The target was the DUF3303 domain-containing protein from Micrococcaceae.

Target sequence: MKYILVLQWSVNSEDDYDELIAMEDLLEENFPGAHGFVDGHDFGTTEMNIFICSDLPLIAFQDAMTSLRSSTRWTDVKSAYRRADEDRYVVVWPKTLKAFSVS

Starting nanobody, numbered sequentially along the chain: QLQLVESGGGLVQPGGSLRLSCEASGFTFSILMMGWYRQAPGKQRELVAFIIFTGLGEYADSVKGRFTISRDNAKNTVYLQMNSLRPEDTAIYYCAADADVSGRFETYWGKGTPVTVSS

Here is the predicted structure of the unmutated complex.
């Protein structure tokens, strides 16, 4: 698949890990296979991410939003995608986000 | 193909309210998010508010608490409720839509609706 879509959140405590895993489980459970697949996650001291491989990253973002509609964490999500062979991200959300990186 | 038609602009006094509408039509692909930019004379076009398919909204700092964006997915229409209007809100307001077109992220623009806030 040509793209990596990233869903990123700030980490406030170790308890955020349980929320991350719950969100990843919902995505794996509900994600249409033709649109992509969950590639994994990371959990750091300041940020955590879910990685989605896709040929259709914006449709994948819409599916992720739908699958995670009941999560309390949507108010602070950052999302961007890149080509698998490039380092430059294209910001998806929020529209005010000036830059995006994965540490 | 994709057409964005704005309405609801006009002349209003400071402290007043307006409600802008933007209807999207003529499309065969998914619209991921919609919203509003504005451009005042002599200034660059700036983001005002955007809303994604699920209803989550984002606002420029200058309008937070005064403007509210909402979306009717059945009608593919976005609304901007503008309260407590100030002269500095005077601008042409442009509807914008971000869509997935054959795997590409494309932004589409309306023709704009003028808003004047003046005594």
């Amino acid at each position: 698949m040509k793209y990596i879509l990233v869903l990123q959140w700030s980490v406030n405590s170790e308890d955020d890990y349980d929320e991350l895993i719950a969100m990843e489980d919902l995505l794996e459970e509900n994600f249409p296979g033709a649109h992509g697949f969950v590639d994994g996650h990371d959990f750091g001291t300041t940020e955590m991410n879910i990685f989605i491989c896709s040929d259709l990253p914006l449709i994948a973002f819409q599916d992720a939003m739908t699958s995670l509609r009941s999560s309390t964490r949507w108010t602070d999500v950052k999302s961007a995608y890149r080509r698998a062979d490039e380092d430059r991200y294209v910001v998806v959300w929020p529209k005010t986000l000036k830059a995006f990186s994965v540490s | 193909q994709l057409q964005l038609v704005e309405s609801g602009g006009g002349l209003v006094q400071p402290g007043g309210s307006l409600r802008l509408s933007c209807e999207a039509s003529g499309f065969t692909f998914s619209i991921l998010m919609m919203g509003w930019y504005r451009q005042a004379p002599g200034k660059q076009r700036e983001l005002v508010a955007f809303i994604i398919f699920t209803g989550l909204g984002e606002y420029a700092d200058s309008v937070k608490g005064r403007f509210t964006i909402s979306r009717d997915n059945a009608k593919n229409t976005v609304y901007l409720q503008m309260n407590s209007l100030r002269p500095e809100d005077t601008a042409i307001y442009y509807c914008a839509a971000d869509a997935d077109v054959s795997g590409r992220f494309e932004t589409y623009w309306g023709k704009g609706t003028p808003v004047t806030v003046s005594s």

All structures and effects on binding came from computational predictions of the interface, not from measurement.

The first variant, S30L with M33W, was predicted to leave the binder far less able to bind. In the binder's CDR1, S30 had only grazed target Q62, whereas M33 had rested against target W93 and K95. A rigid indole may not have fitted where flexible methionine did, but the variant could not be placed reliably on the target.

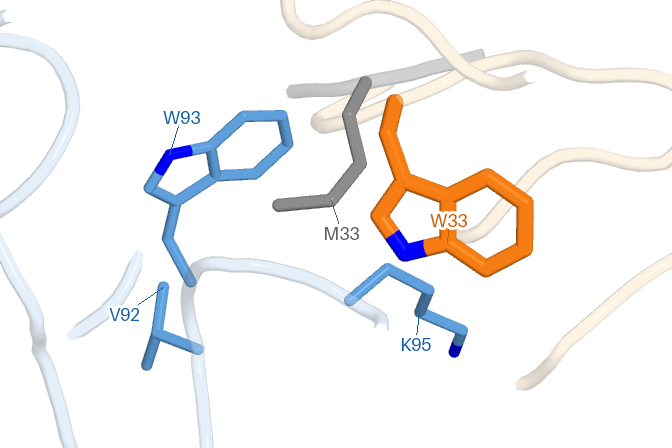
M33W is shown with the old side chain in gray, the new one in orange, and target V92, W93 and K95 in blue. Throughout, dashed lines are the polar contacts of just the one model drawn; the text goes by what most predictions agree on, which may be fewer bonds.

For the D100N and F105W variant, the predicted strength of binding shrank. Both original CDR3 residues had touched target L58, and D100 had also reached target I59. The new arrangement was uncertain, and either the lost charge or the larger ring could have been responsible.

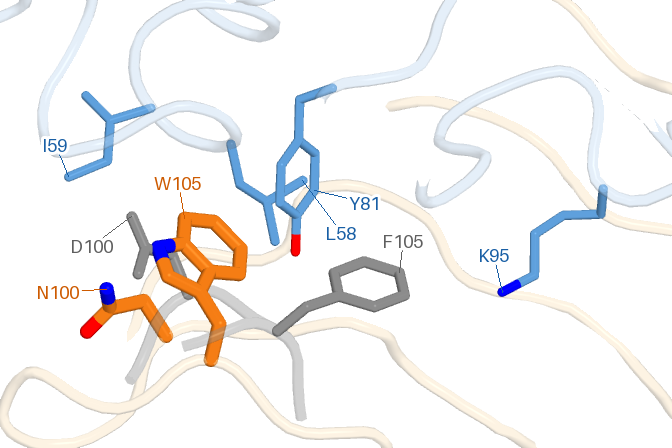
F105W and D100N are shown with target L58, I59, Y81 and K95.

For M33E with F53E, computed binding was far lower, and no dependable pose emerged. Binder F53 had lightly brushed target Q62 and T66. Although glutamate at binder position 33 could in principle pair with target K95, burying a charge beside target W93 may have cost more than it returned.

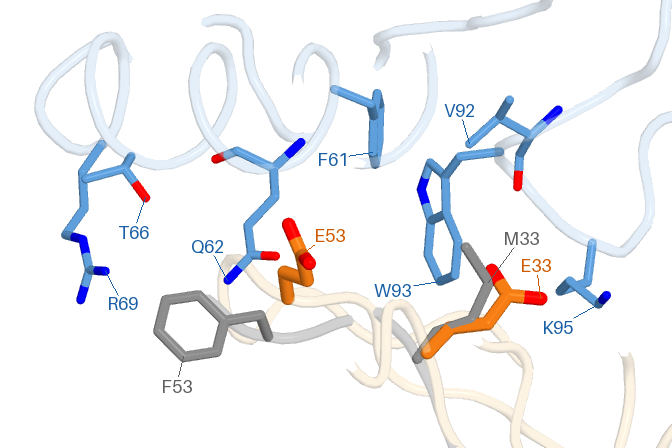
M33E and F53E, laid onto the earlier pose, appear with target F61, Q62, T66, R69, V92, W93 and K95.

The I52T and F105W variant was expected to be less able to bind. I52, in CDR2, had lain against target M65 and W93, a nonpolar surface that the smaller, more polar threonine would probably cover less well. The variant's contacts were unresolved, and the tryptophan may also have contributed.

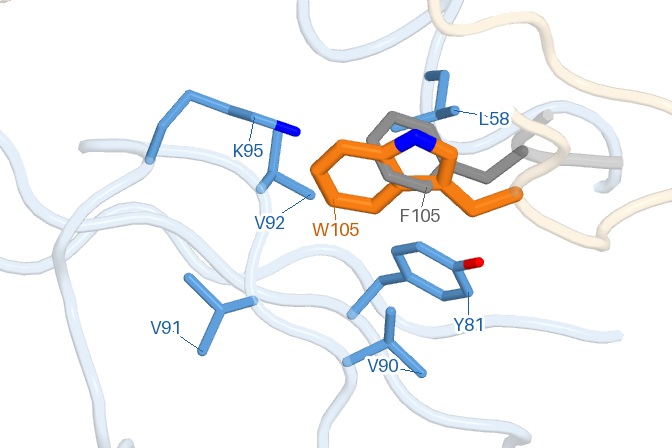
F105W is shown with target L58, Y81, V90, V91, V92 and K95.

With F50Y and D98E, the modelled strength of binding fell. Binder F50 had contacted target W93 and K95, while binder D98 had formed a salt bridge to that same lysine. An added hydroxyl or a longer acid might have disturbed this arrangement, though there was no trustworthy structure to show it.

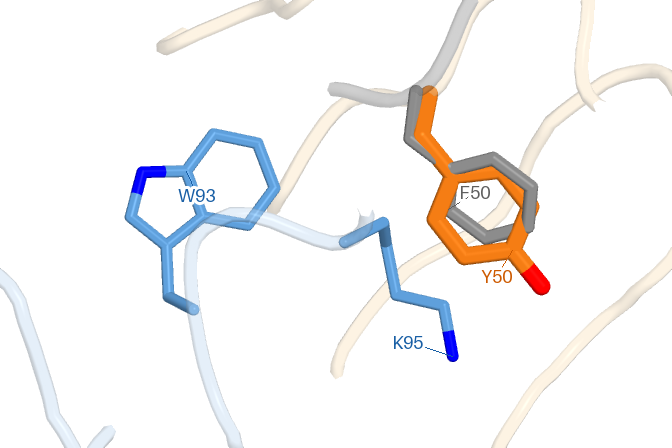
F50Y is shown with target W93 and K95.

For F53L with D100Y, predicted binding was much lower, and the binder's placement was uncertain. Binder F53 had made only slight contact, so one plausible cause was the exchange of a compact aspartate for a bulky ring beside target L58 and I59.

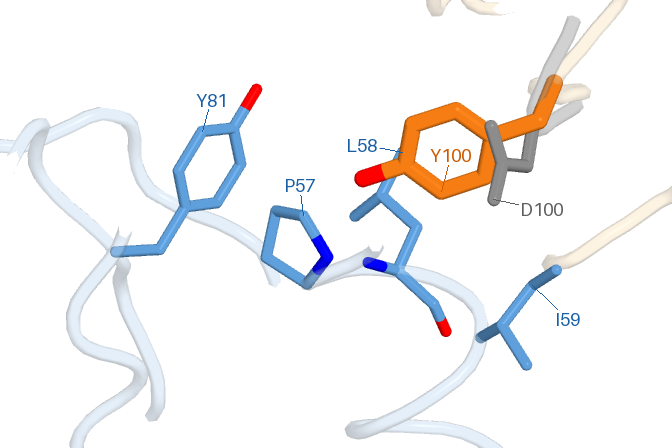
D100Y, laid onto the earlier pose, appears with target P57, L58, I59 and Y81.

L32W with E58Y was predicted to leave the binder less able to bind. Binder L32 had met target L58, F61 and Q62, while binder E58 had lain along target W93, P94 and T96, hydrogen bonding to the last. Large aromatics may have crowded either site, but their positions could not be established.

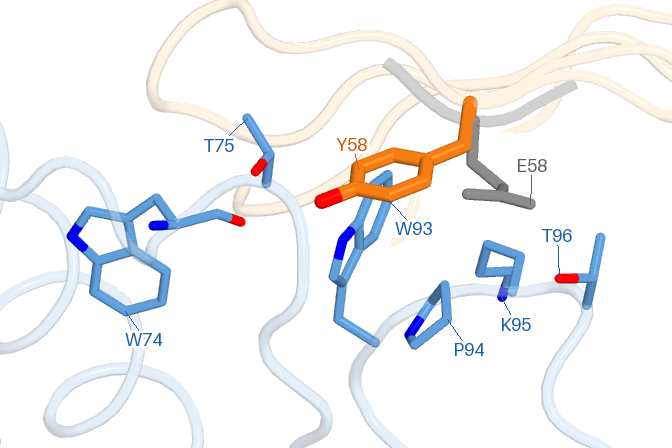
E58Y, laid onto the earlier pose, appears with target W74, T75 and W93 through T96.

For the T54L and F105A variant, the predicted strength of binding grew greatly over that of the starting design. In CDR2, T54 had touched only target M65, whereas leucine also reached target R69 and W74, plausibly burying more nonpolar surface. In CDR3, alanine kept the contact with target L58 and added target Y81. Binder L47 also gained target T96, and binder D100 gained target L56. Neither replacement could be credited alone, and both were carried forward in the best design so far.

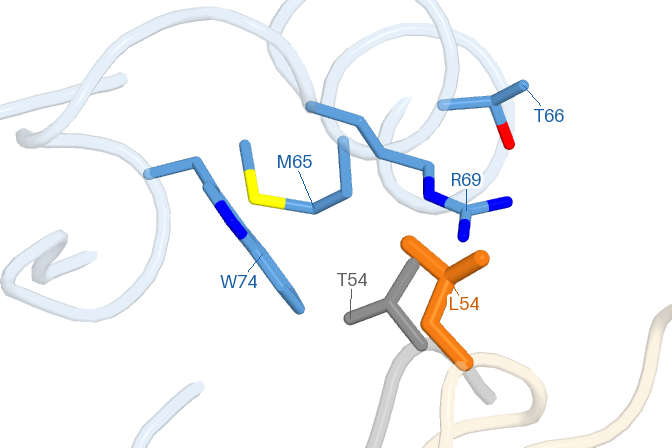
T54L is shown with target M65, T66, R69 and W74.

For E58D with E106L, computed binding was higher still. The aspartate retained the glutamate's contacts and added hydrogen bonds to the backbone of target K95 and T96, suggesting that the shorter side chain held its carboxylate at a better distance from this loop. Binder position 106 had no consistent target contact before or after. Both replacements were kept.

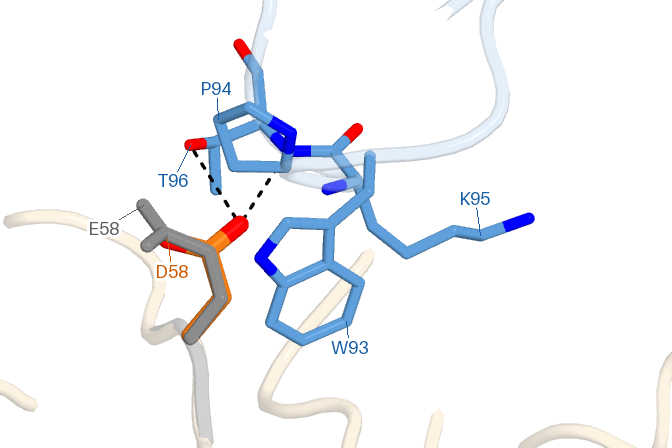
E58D is shown with target W93, P94, K95 and T96.

The F53I and L54I variant was expected to bind less well than the best design so far. Binder position 53 still met target Q62, position 54 still met target M65 and W74, and binder I52 gained target F61. The contacts did not explain the decline.

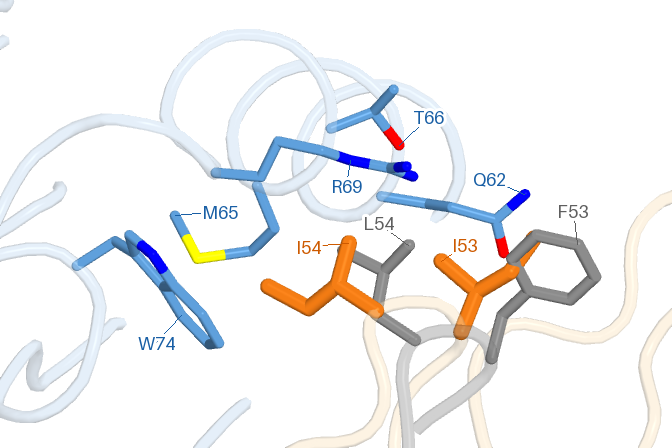
L54I and F53I are shown with target Q62, M65, T66, R69 and W74.

With G57A and G103P, the modelled strength of binding grew, and this variant became the best design so far. As before, binder position 57 grazed target W93 and the backbone at position 103 hydrogen bonded to target Y3. Elsewhere, the backbone of binder I31 gained a hydrogen bond to target Q62, and binder I52 and L54 picked up target M65 and T66, respectively, although binder A105 lost target Y81. Replacing flexible glycines may have steadied the loops.

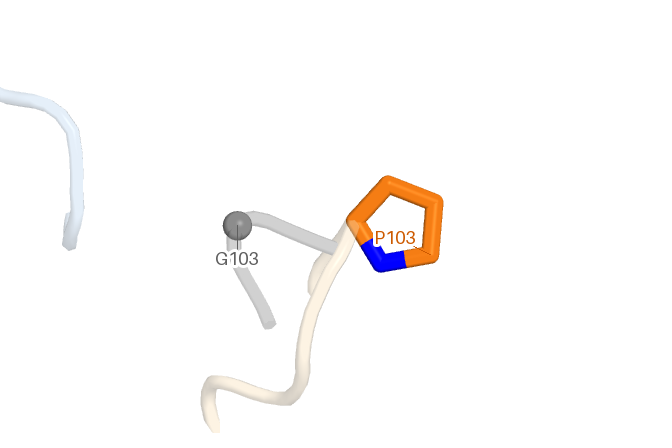
G103P is shown with the old binder laid onto the new pose.

For M33G with A105W, predicted binding was far lower. Binder M33 had by now nestled among target F61, Q62, V92 and W93, and glycine held none of these contacts. The tryptophan touched target V92 as well as L58, but binder I31 lost its hold on target I59 and Q62. A gap at position 33, bulk at 105, or both could have accounted for the drop.

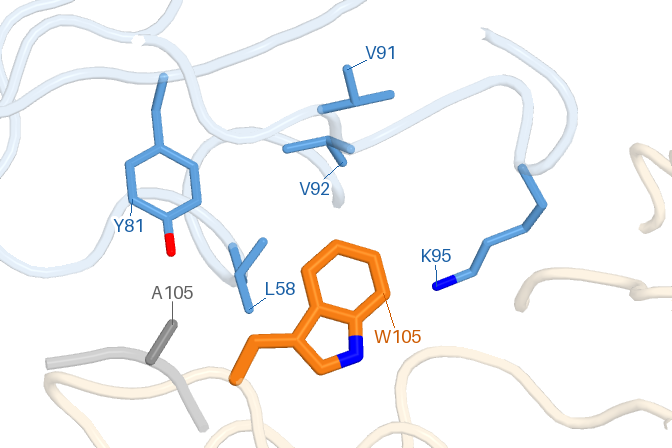
A105W is shown with target L58, Y81, V91, V92 and K95.

The L56F and D58G variant was predicted to be far less able to bind, and its pose was unreliable. Binder L56 had fitted against target W74, T75 and W93, where phenylalanine may have been awkward. Glycine also lacked the carboxylate that had hydrogen bonded to target K95 and T96.

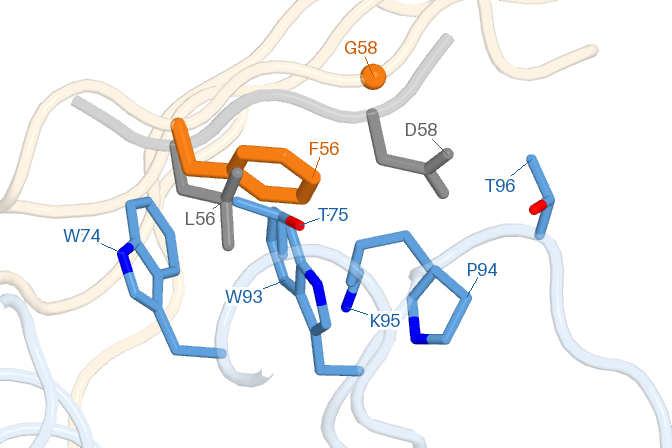
L56F and D58G are shown with target W74, T75 and W93 through T96.

With D58L and D98N, the computed strength of binding shrank sharply. Leucine could not supply the side-chain hydrogen bonds of binder D58, and neutral asparagine could not form a salt bridge to target K95. Removing both acids probably loosened the grip on this target loop, although the new contacts were undetermined.

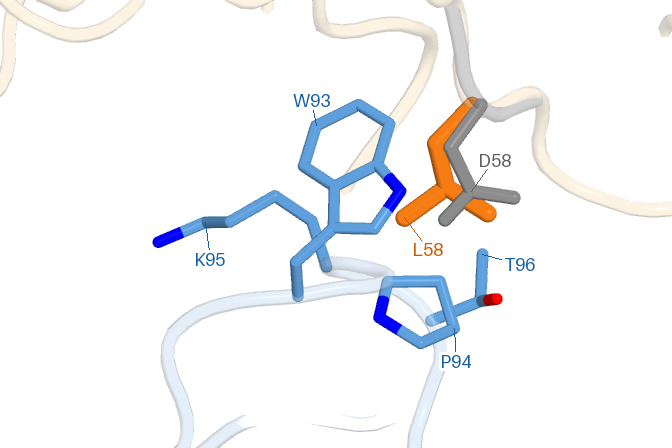
D58L, laid onto the earlier pose, appears with target W93, P94, K95 and T96.

For F53T with L54Q, modelled binding was lower. Glutamine stayed against target M65, R69 and W74 and formed hydrogen bonds to target T66 and the Q62 backbone. However, binder positions 31 and 53 lost their backbone hydrogen bonds to target Q62. The new bonds may not have repaid those losses and the cost of stripping water from an amide.

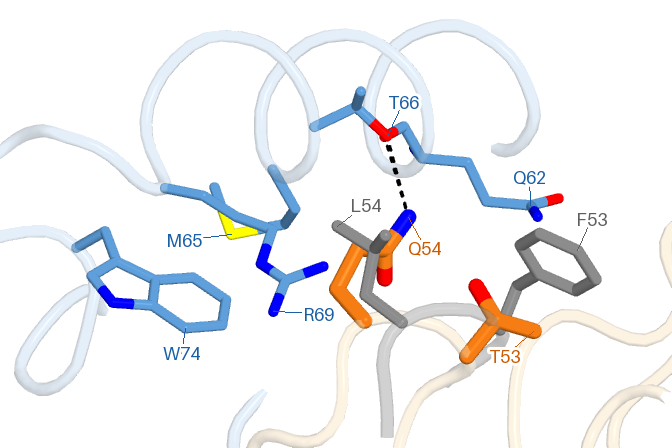
L54Q and F53T are shown with target Q62, M65, T66, R69 and W74.

I31N with A57D was expected to leave the binder less able to bind. Asparagine still touched target I59, and aspartate, like alanine, only skimmed target W93. The backbone hydrogen bonds from binder positions 31 and 53 to target Q62 again disappeared, which may have underlain the decline.

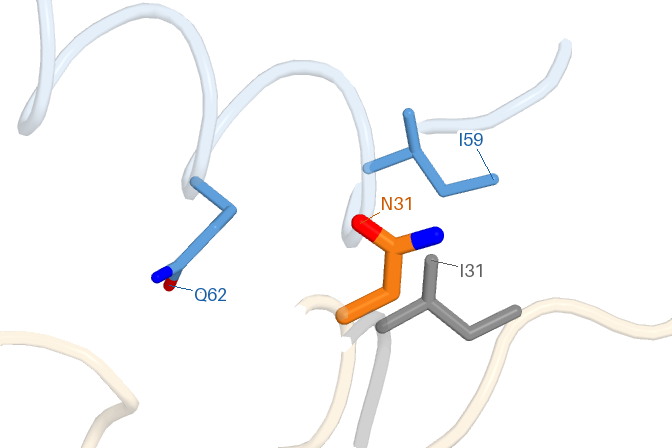
I31N is shown with target I59 and Q62.

For the L56Y and A105V variant, the predicted strength of binding diminished. Valine kept target L58 and added target Y3, P57 and Y81. Tyrosine kept target W74 but traded T75 and W93 for M65. Binder M33 also lost target W93, and binder F53 lost its hydrogen bond to target Q62. Broader CDR3 contact apparently did not make up for these losses.

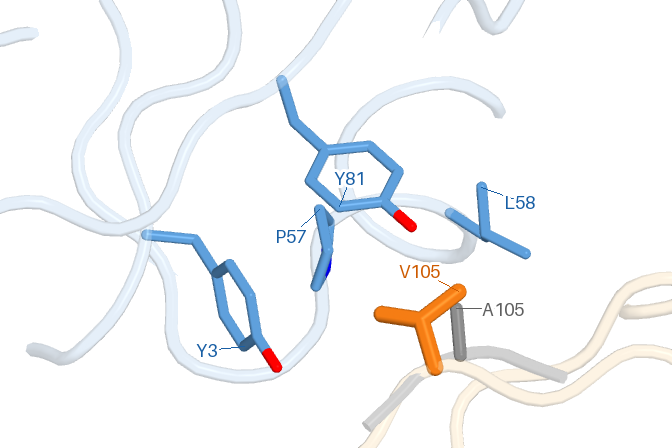
A105V is shown with target Y3, P57, L58 and Y81.

For L56N with D100G, computed binding was far lower. Asparagine scarcely reached target W74, T75 and W93, which leucine had covered. Binder D100 had lain along target L56 through I59 and hydrogen bonded to the backbone of L58 and I59, near the start of a helix, where exposed amide groups typically suit a carboxylate. Glycine left only glancing contact there, so both replacements plausibly contributed.

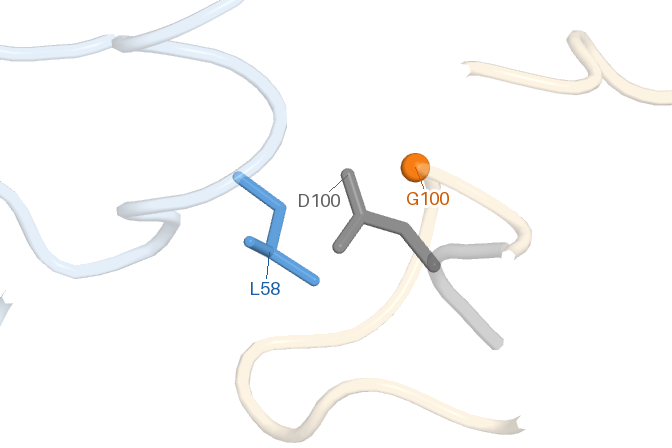
D100G is shown with target L58, with the old binder laid onto the new pose.

The L32P and L54S variant was predicted to be less able to bind. Serine gave up the leucine's contacts with target M65, T66, R69 and W74, probably being too short and polar to cover them. The binder shifted, and proline met target W93 where L32 had brushed target Q62. Binder I31 and F53 both lost their hydrogen bonds to that glutamine.

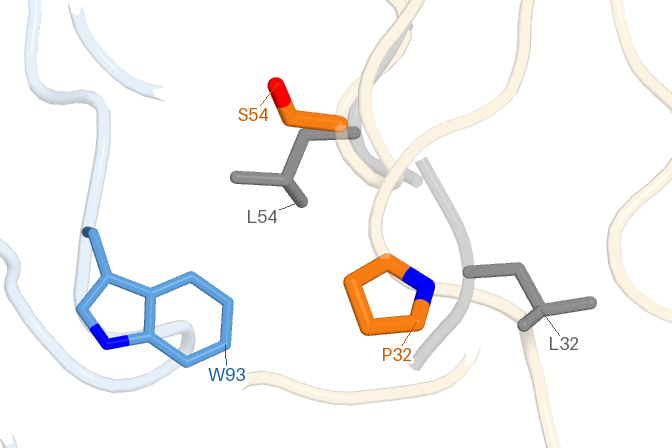
L54S and L32P are shown with target W93, with the old binder laid onto the new pose.

The best design overall carried T54L, G57A, E58D, G103P, F105A and E106L. Its interface was modelled with confidence, and it was predicted to bind far better than the starting nanobody.

Final sequence: QLQLVESGGGLVQPGGSLRLSCEASGFTFSILMMGWYRQAPGKQRELVAFIIFLGLADYADSVKGRFTISRDNAKNTVYLQMNSLRPEDTAIYYCAADADVSPRALTYWGKGTPVTVSS

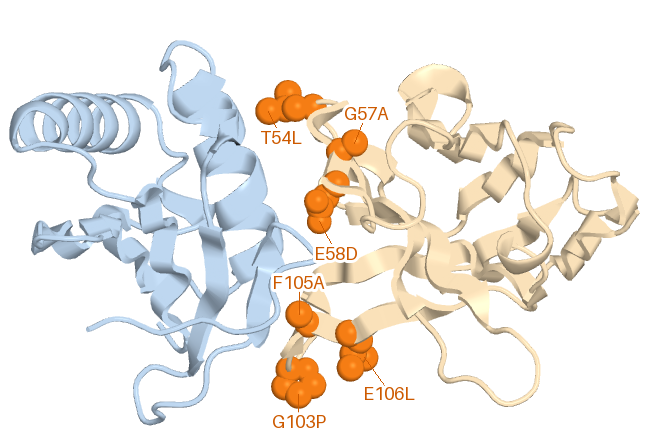
The whole final complex is shown with the target in pale blue, the binder in pale orange, and the side chains that differ from the start as orange spheres.

Taken together, the predictions favored medium-sized hydrophobic side chains over the target's nonpolar surface. Binder M33, I52 and L56 surrounded target W93, and binder L54 covered target M65, T66, R69 and W74. They also favored short acids as polar anchors: binder D58 on the backbone of target K95 and T96, binder D98 opposite the charge of K95, and binder D100 on the backbone of target L58 and I59. Binder L47 and F50 flanked the lysine, while the backbones of binder I31 and F53 held target Q62. The preferred loops had alanine at 57 and 105 and proline at 103.

Because replacements came in pairs, each preference for a single position remained an inference. Within that limit, the predictions argued against removing the anchoring acids, against polar side chains at binder positions 33, 52, 54 and 56, and against aromatic bulk at 33, 56, 58, 100 and 105.